# Nanobody variants against a UBN2_3 domain-containing protein

The target is a UBN2_3 domain-containing protein from rosids, and the sequence shown may be one domain of it.

Target sequence: MEPASFNAFALGNGCVKFNGLNYADWSEQIQFQLGVLELDLAIIMDNEPTITKTSSEADKTLYEAWERSNRLSLSLMKMSISDNVKPSMPKTNNAREFMRMIKEYSQSDITDKSVVGNL

Starting nanobody: QVQLVESGGGLVQAGGSLRLSCAASRRTFSNLNAAWFRQAPGKEREFVAKITRRGGTTTYGDSVKGRFTISRDNAEYLVYLQMDSLKPEDTAVYYCAAIYIYLDTTRPSLYHYWGQGTQVTVSS

Computed backbone of the complex, before any changes:
């Protein structure tokens, strides 16, 4: 990639922010940006890799890459949340879970708001 | 579980060309970087070429650089190895492999997904 000086802080400031309702647009943009940075491993894998003292070189290398992706992608996603919805954001150390809970947050408020006008 | 199946191997004269294909069983293959390895009888499995999951970056082993081209078609879950200017030294079983990571991944022990291999024989 040229220029090589691109950094994650600048990327986080330049993306559309999650406003509580725009999950589809937010998630599409954030996943694209994470893919450009090669930080999307924790998002695209179905399961968190497991590791033990006897794990193979392949499994250990995968876990290290997953851990880095999970930690850094979560930080970038948190920076992409609008200030007015940050207090409602999930407390999790798992990037994939964070995205799932944001999706649920966006959808659950629509259901509650549709119960308007009961006598 | 991604399953990989190679095809296109066979017998070819030196100086000739051959194209190998690797077909994947699952659309999750689009999330994986792909590589070709080869193994001649009595030798260790040798790195040939690799390509990023999006196809934007390729890397080649020194012995094949300039003669072989790796490419992929993510819509069809295919990876190709175009082999030109073939030499008798290229005779080997060729294996397709896949991995989530791209950087520093030329060692076979790092790969989780492998095909069964296809034989390529280059005659003098």
């Amino acid at each position: 990639m040229e220029p090589a000086s691109f950094n994650a802080f600048a990327l986080g400031n330049g993306c559309v922010k999650f406003n509580g309702l725009n999950y589809a647009d937010w998630s599409e943009q954030i996943q694209f940006q994470l893919g450009v940075l090669e930080l999307d491993l924790a998002i695209i894998m179905d399961n968190e890799p497991t590791i033990t003292k006897t794990s193979s070189e392949a499994d250990k290398t995968l876990y290290e890459a997953w851990e880095r992706s999970n930690r850094l992608s979560l930080s970038l996603m948190k920076m992409s949340i609008s200030d007015n919805v940050k207090p409602s954001m999930p407390k999790t150390n798992n990037a994939r879970e964070f995205m799932r809970m944001i999706k649920e947050y966006s959808q659950s408020d629509i259901t509650d708001k549709s119960v308007v006008g009961n006598l | 579980q991604v399953q990989l199946v190679e095809s296109g191997g066979g017998l070819v004269q030196a100086g000739g060309s051959l194209r190998l294909s690797c077909a994947a069983s699952r659309r999750t293959f689009s999330n994986l970087n792909a590589a070709w390895f080869r193994q001649a009888p009595g030798k260790e499995r040798e790195f040939v070429a690799k390509i990023t999951r999006r196809g934007g970056t390729t890397t080649y082993g020194d012995s094949v650089k300039g003669r072989f081209t790796i490419s992929r078609d993510n819509a069809e879950y295919l990876v190709y190895l175009q082999m030109d200017s073939l030499k008798p030294e290229d005779t080997a079983v060729y294996y397709c492999a896949a991995i989530y990571i791209y950087l520093d991944t030329t060692r076979p022990s790092l790969y989780h997904y492998w095909g069964q291999g296809t034989q390529v024989t280059v005659s003098s």

Every structure and every binding outcome described here is computed, not measured in a laboratory. Residues are numbered sequentially along each chain as shown.

## 1. Arg54 to Trp

This variant changes one CDR2 residue, Arg54, to Trp. Its bond with the target is predicted to be stronger than in the starting design, so it becomes the current lead. In the starting design, Arg54 only grazes the target's Asp40, even though the charges are opposite. Trp54 instead rests against the target's Gly35, on a helix. A likely reason for the gain is that a large aromatic side chain covers more of this surface than a loosely placed arginine does.

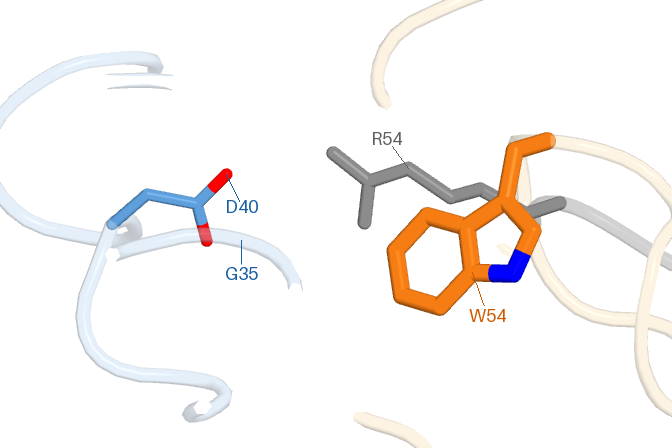
Close-up of Arg54 to Trp, with the old side chain in gray, the new one in orange and the target's Gly35 and Asp40 in blue. Here and below, any dashes link polar atoms that lie close in one sampled model; only those that persist from model to model count as bonds in the text.

## 2. Gly55 to Leu and His112 to Gln

This variant pairs Gly55 to Leu in CDR2 with His112 to Gln in CDR3. For binding to the target, the pair is predicted to be strongly detrimental, and the current lead stays in place. In that lead, Gly55 makes no lasting contact with the target, while His112 sits against the target's Ala58 and Leu62 and hydrogen-bonds to its Asp59. The variant's binding mode is not predicted reliably, so the new side chains cannot be assigned contacts. The loss may come from the bulk added at 55, from the loss of histidine at 112, or from both; this pair cannot separate them.

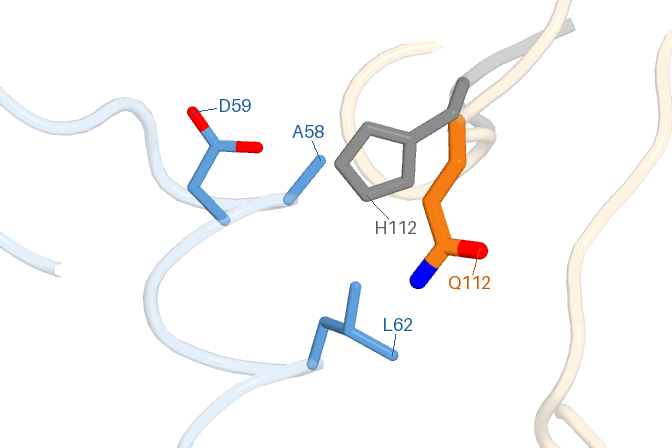
Close-up of His112 to Gln, with the target's Ala58, Asp59 and Leu62.

## 3. Tyr100 to Met

This variant changes Tyr100, in CDR3, to Met. The mutation appears to compromise binding in the prediction, and the current lead is kept. Tyr100 lies against a greasy patch of the target made by Leu41, Ile44, Met45 and Leu62. Met100 still reaches the first three but loses Leu62. Methionine is also hydrophobic, so the patch is not left bare; the inference is that it fills the space less well than tyrosine's aromatic ring.

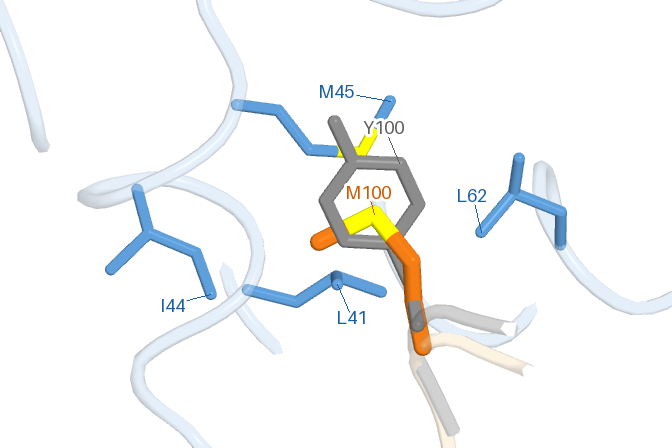
Close-up of Tyr100 to Met, with the target's Leu41, Ile44, Met45 and Leu62.

## 4. Leu32 to Phe

This variant changes Leu32, in CDR1, to Phe. Where the mutation is made, the binder's predicted affinity is preserved, and the current lead does not change. Leu32 has no lasting contact with the target, and neither does Phe32 in this model. Exchanging one hydrophobic side chain for a larger one away from the contact surface would be expected to matter little, which agrees with the result in this background.

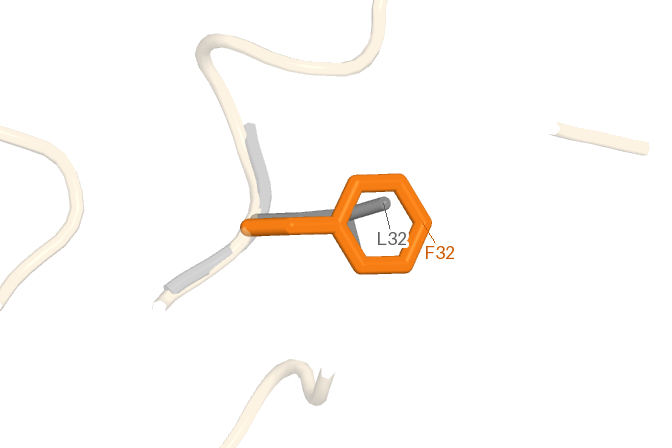
Close-up of Leu32 to Phe, with no target residue close enough to be drawn.

## 5. Tyr102 to Asn and Leu103 to Ser

This variant makes two neighboring CDR3 mutations, Tyr102 to Asn and Leu103 to Ser. Its bond with the target is predicted to be stronger than in the current lead, and it takes over as lead. Beforehand, both side chains only brush the target's Glu38, a loop residue. Asn102 now hydrogen-bonds to Glu38 and lies against it, while Ser103 has no lasting contact. A polar side chain plausibly suits the charged Glu38 better than the earlier pair did, but the two mutations arrive together and the gain cannot be credited to either one.

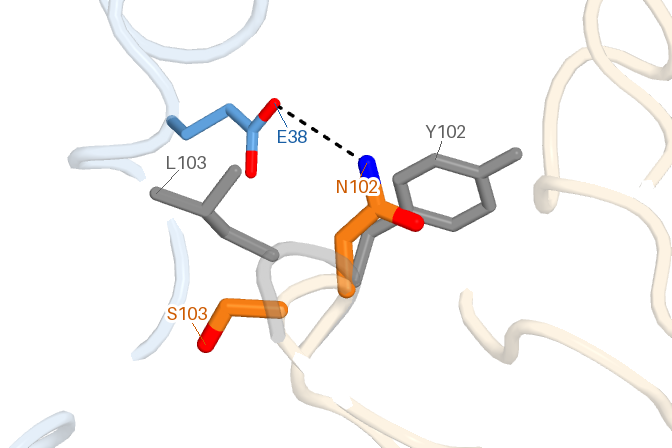
Close-up of Tyr102 to Asn and Leu103 to Ser, with the target's Glu38.

## 6. Ser109 to Asp

This variant changes Ser109, in CDR3, to Asp. For binding to the target, the mutation is predicted to be strongly detrimental, and the current lead remains. Ser109 hydrogen-bonds to the target's Glu57, on a helix. Asp109 loses that bond and only skims Ala58. The damage spreads: Asn102 loses its hydrogen bond to Glu38, Leu110 its contact with Glu57, and His112 its contact with Ala58. The probable cause is repulsion, since the mutation sets a negative charge beside the negatively charged Glu57.

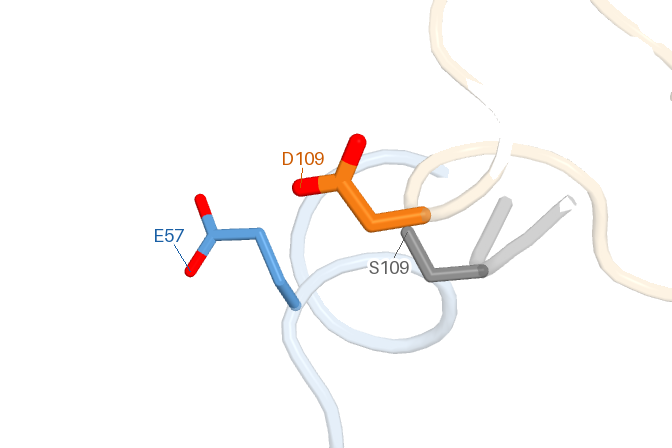
Close-up of Ser109 to Asp, with the target's Glu57.

## 7. Asn102 to Leu and Ser109 to Ala

This variant combines two CDR3 mutations, Asn102 to Leu and Ser109 to Ala. Together they appear to compromise binding in the prediction, so the current lead is retained. Leu102 still lies against the target's Glu38 but cannot replace the hydrogen bond made by Asn102. Ala109 likewise loses the side-chain hydrogen bond to Glu57, although a backbone-to-backbone hydrogen bond links it to Ala58. Ile101 gains a contact with the target's Thr61, which evidently does not compensate. The likely reason is the loss of polar groups facing two acidic residues, but the share owed to each mutation is unknown.

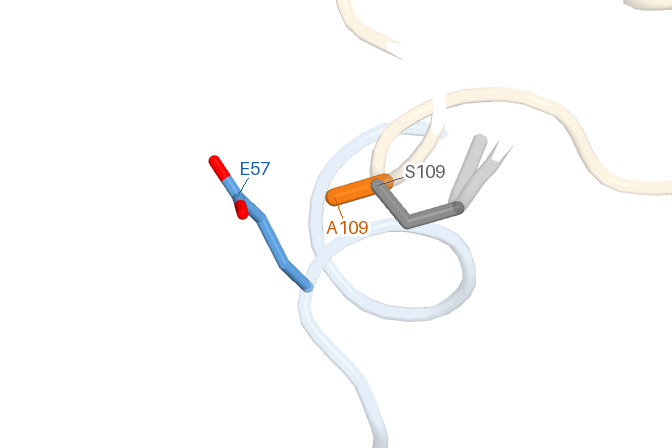
Close-up of Ser109 to Ala, with the target's Glu57.

## 8. Leu110 to Ser

This variant changes Leu110, in CDR3, to Ser. Where the mutation is made, the binder's predicted affinity falls sharply, and the current lead stands. Leu110 lies against the target's Glu57 and Thr61, neighbors on one face of a helix. With Ser110, the model no longer settles on a dependable binding mode, so no replacement contacts can be read from it. Serine is smaller and more polar than leucine, and the loss of hydrophobic bulk is the simplest explanation for the result.

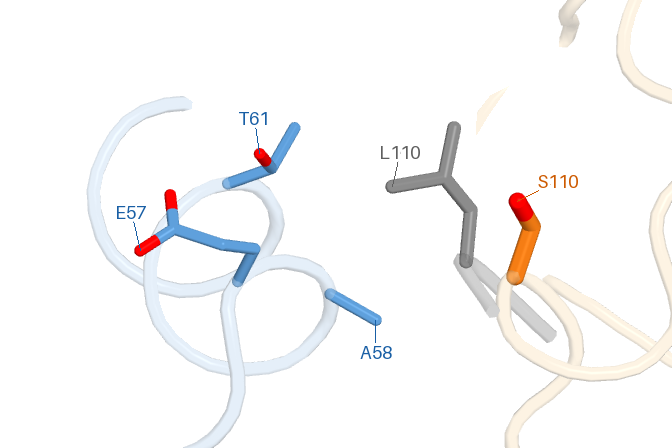
Close-up of Leu110 to Ser, with the target's Glu57, Ala58 and Thr61.

## 9. Trp54 to Arg and Asn102 to Tyr

This variant returns two positions to their starting residues: Trp54 to Arg in CDR2 and Asn102 to Tyr in CDR3. Its bond with the target is predicted to be weaker than in the current lead, which is kept. Arg54 merely skirts the target's Gln31, Gly35 and Asp40, where Trp54 has a firm contact with Gly35. Tyr102 has no lasting contact, so the hydrogen bond to Glu38 is gone. Two contacts appear elsewhere: Asn31 hydrogen-bonds to the backbone of Ile44, and Arg53 lies against Ile44. They do not offset the change. The loss fits the earlier gains from Trp54 and from the pair containing Asn102, but its source is not isolated here.

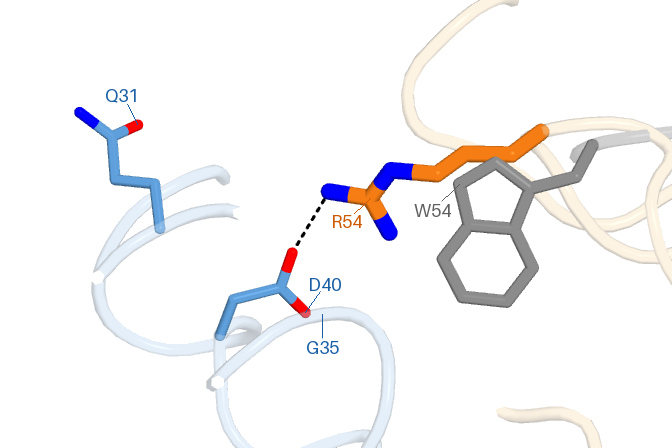
Close-up of Trp54 to Arg, with the target's Gln31, Gly35 and Asp40.

## 10. Trp54 to Arg and His112 to Asn

This variant pairs Trp54 to Arg in CDR2 with His112 to Asn in CDR3. For binding to the target, the pair is predicted to be detrimental, and the current lead is unchanged. Arg54 now hydrogen-bonds to the backbone of the target's Gly35, in place of tryptophan's broad contact. Asn112 has only slight contact with Ala58 and Leu62 and loses the hydrogen bond to Asp59. Tyr100 also loses its contact with Ile44. Asparagine is smaller than histidine and has no ring, which may explain the weaker contact at 112, though the overall loss belongs to the pair.

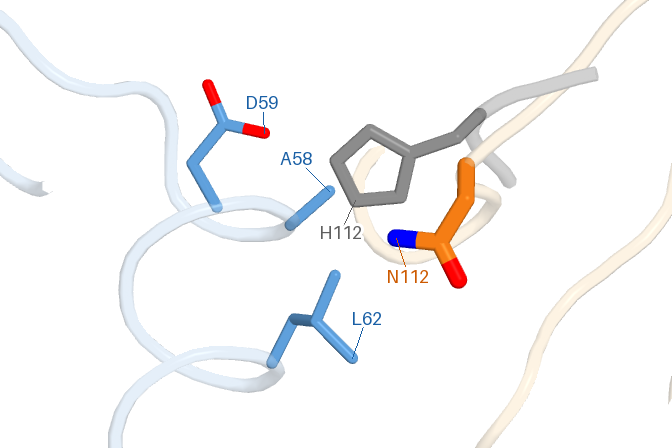
Close-up of His112 to Asn, with the target's Ala58, Asp59 and Leu62.

## 11. Leu32 to Phe, in the newer lead

This variant again changes Leu32 to Phe in CDR1, now in a lead that carries Asn102 and Ser103. The mutation appears to boost binding in the prediction, and the variant becomes the current lead. Phe32 now lies against the target's Leu41 and Ile44, where Leu32 had no lasting contact. The whole binding pose shifts. Arg26 forms a salt bridge with Asp46, Thr28 meets Ile44, and Asn31 hydrogen-bonds to Asp40, while Tyr100 gives up Ile44, Met45 and Leu62. An aromatic ring on a hydrophobic patch is a reasonable source of the gain. The contacts do not show why the pose shifts in this background and not in the earlier one.

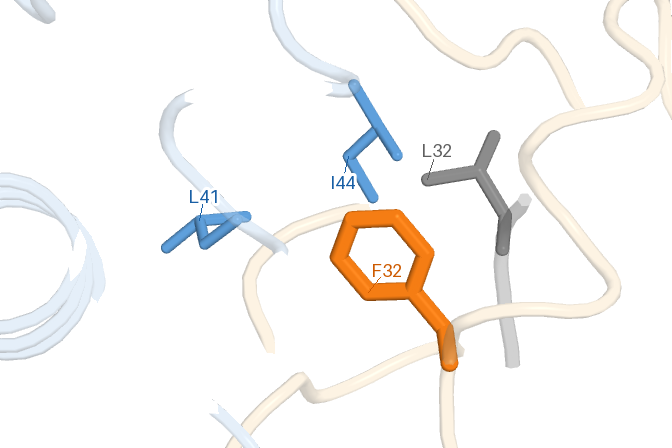
Close-up of Leu32 to Phe, with the target's Leu41 and Ile44.

## 12. Ser109 to Arg

This variant changes Ser109, in CDR3, to Arg. Where the mutation is made, the binder's predicted affinity is about the same, so the current lead is not replaced. Ser109 hydrogen-bonds to the target's Glu57; Arg109 forms a salt bridge with it instead. The backbone-to-backbone hydrogen bond with Ala58 remains in both. A positive charge suits Glu57, so one favorable polar contact seems to stand in for another with no clear net gain.

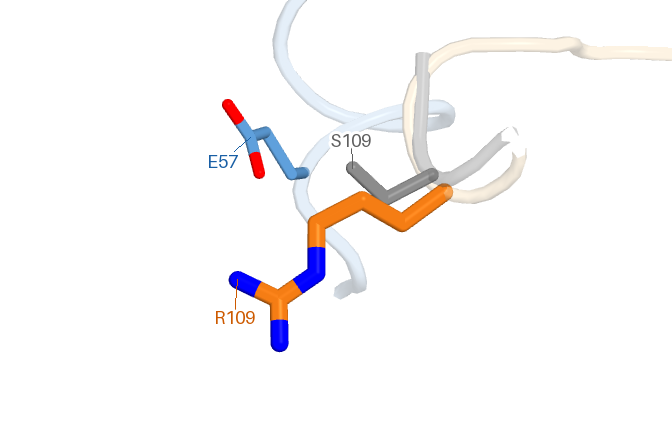
Close-up of Ser109 to Arg, with the target's Glu57.

## 13. Tyr100 to Asp

This variant changes Tyr100, in CDR3, to Asp. Its bond with the target is predicted to be far weaker than in the current lead, which is kept. In the shifted pose of that lead, the Tyr100 side chain hydrogen-bonds to the backbone of the target's Glu38, Leu39, Asp40 and Leu41 and to the side chain of Asp40, and it lies against Glu38 and Leu41. The Asp100 variant has no dependable predicted pose. Aspartate is small and negatively charged, and it would sit near the acidic Glu38 and Asp40, so lost aromatic contact and charge repulsion are both plausible causes.

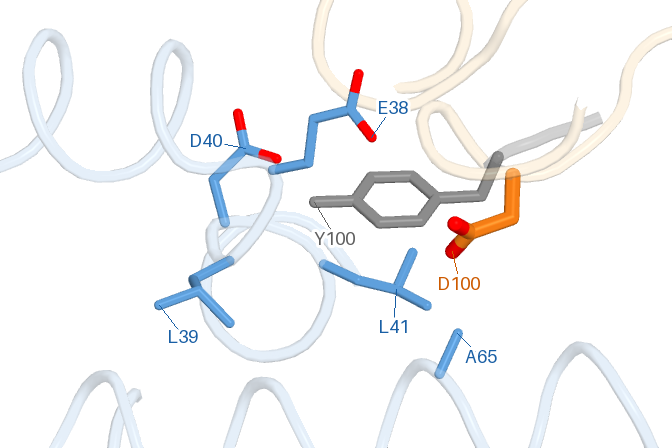
Close-up of Tyr100 to Asp, with the variant laid onto the earlier design's pose and the target's Glu38, Leu39, Asp40, Leu41 and Ala65.

## 14. Ile101 to Gly

This variant changes Ile101, in CDR3, to Gly. For binding to the target, the mutation is predicted to be beneficial, and the variant becomes the current lead. Ile101 has no lasting contact in the preceding lead, and Gly101 only grazes the target's Glu38. The clearer change is next door, where the backbone of Asn102 gains a hydrogen bond to Glu38. Glycine has no side-chain bulk, which may let the loop settle closer to the target.

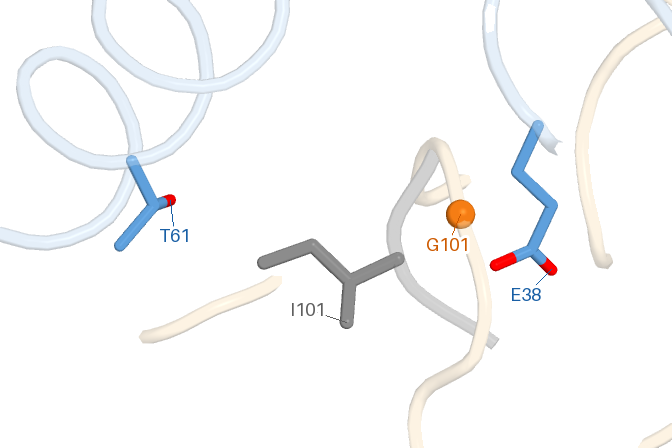
Close-up of Ile101 to Gly, with the target's Glu38 and Thr61.

## 15. Thr28 to Ile

This variant changes Thr28, in CDR1, to Ile. The mutation appears to be neutral in the prediction, and the current lead stays. Both Thr28 and Ile28 lie against the target's Ile44. Isoleucine is the more hydrophobic and might be expected to suit this neighbor, but Phe32 loses its own contact with Ile44 in the variant. One contact may therefore be kept at the expense of another.

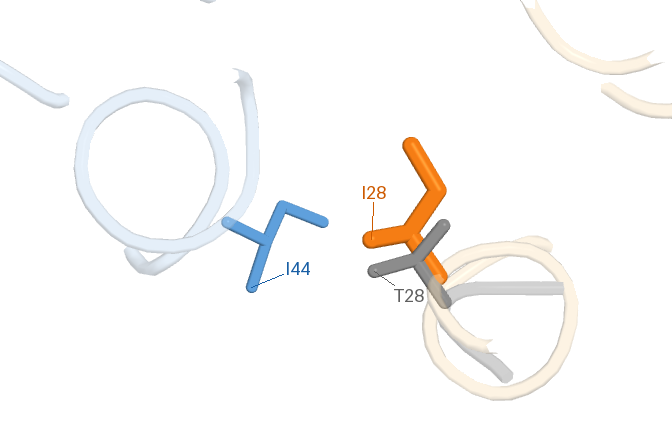
Close-up of Thr28 to Ile, with the target's Ile44.

## 16. Arg26 to Lys

This variant changes Arg26, in CDR1, to Lys. Where the mutation is made, the binder's predicted affinity is about the same, and the current lead is retained. Arg26 forms a salt bridge with the target's Asp46, whereas Lys26 has only a slight contact with it. Both side chains are positively charged, so some attraction to Asp46 probably persists. The result also suggests that this salt bridge contributes little on its own.

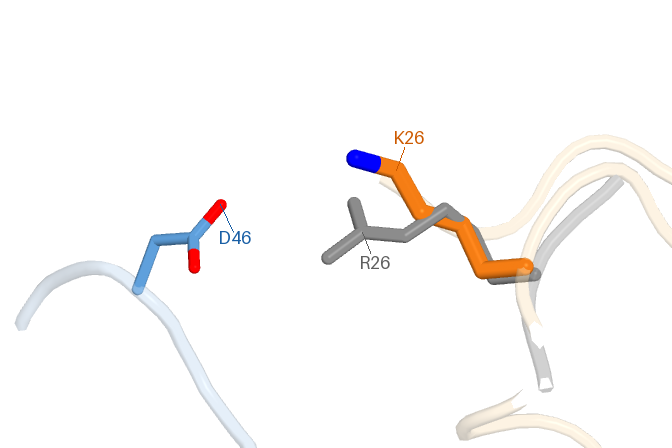
Close-up of Arg26 to Lys, with the target's Asp46.

## 17. Trp54 to Met and Gly101 to Asn

This variant pairs Trp54 to Met in CDR2 with Gly101 to Asn in CDR3. Its bond with the target is predicted to be weaker than in the current lead, which is kept. In that lead, Trp54 nestles among the target's Pro3, Phe32, Gly35 and Val36; Met54 holds none of them in a lasting way. Asn101 makes only slight contact with Glu38 and Ala65, and the backbone hydrogen bond from Asn102 to Glu38 disappears. Losing the broad aromatic surface is a likely contributor, but the added side chain at 101 may also matter.

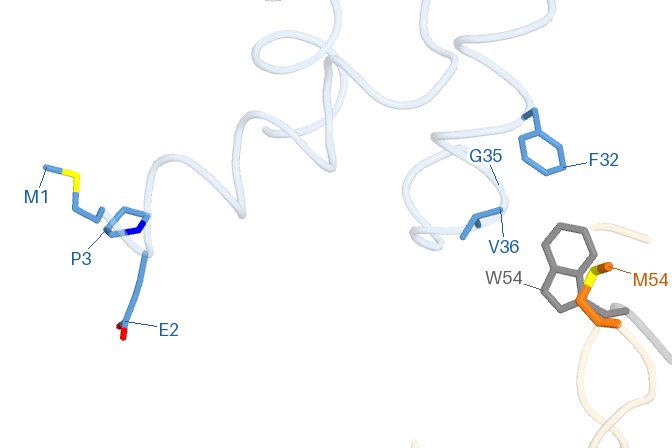
Close-up of Trp54 to Met, with the target's Met1, Glu2, Pro3, Phe32, Gly35 and Val36.

## The overall best design

The best design is the lead established by Ile101 to Gly. It differs from the starting nanobody by Leu32 to Phe, Arg54 to Trp, Ile101 to Gly, Tyr102 to Asn and Leu103 to Ser, and its predicted binding is far stronger than the start's.

Final design: QVQLVESGGGLVQAGGSLRLSCAASRRTFSNFNAAWFRQAPGKEREFVAKITRWGGTTTYGDSVKGRFTISRDNAEYLVYLQMDSLKPEDTAVYYCAAIYGNSDTTRPSLYHYWGQGTQVTVSS

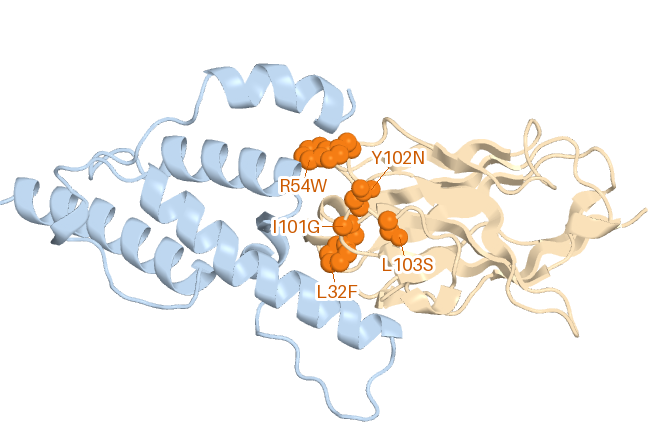
The whole final complex, with the target in pale blue, the binder in pale orange and the side chains that differ from the start as orange spheres.

## What this target wants from a binder

The predictions favor aromatic side chains at three binder positions. Trp54 covers the target's Pro3, Phe32, Gly35 and Val36; arginine is weaker there when compared alone, and methionine does poorly as part of a pair. Phe32 suits Leu41 and Ile44, but its benefit depends on the rest of the design. Tyr100 combines a ring with hydrogen bonding: methionine costs some predicted binding and aspartate a great deal.

Elsewhere in CDR3, the predictions favor a hydrophobic side chain at 110, where serine is strongly unfavorable. Position 109 faces Glu57 and accepts serine or arginine, but not aspartate. Asn102 and a small Gly101 suit the stretch beside Glu38, although the evidence for asparagine comes only from paired mutations. His112 looks worth keeping for the same reason and with the same doubt, as does Gly55, which is tested only once and in a pair.

In CDR1, position 26 tolerates either positively charged residue near Asp46, and position 28 tolerates threonine or isoleucine against Ile44. Arg53 and Arg107 form salt bridges with Asp40 and Glu57 in the final model, but neither is varied, so their importance is untested.

Overall, the predictions favor aromatic or greasy side chains over the hydrophobic helix surfaces and neutral polar or positive ones beside the acidic residues. They advise against adding negative charge near Glu38, Asp40 or Glu57, and against trimming the large side chains at 54, 100 and 110.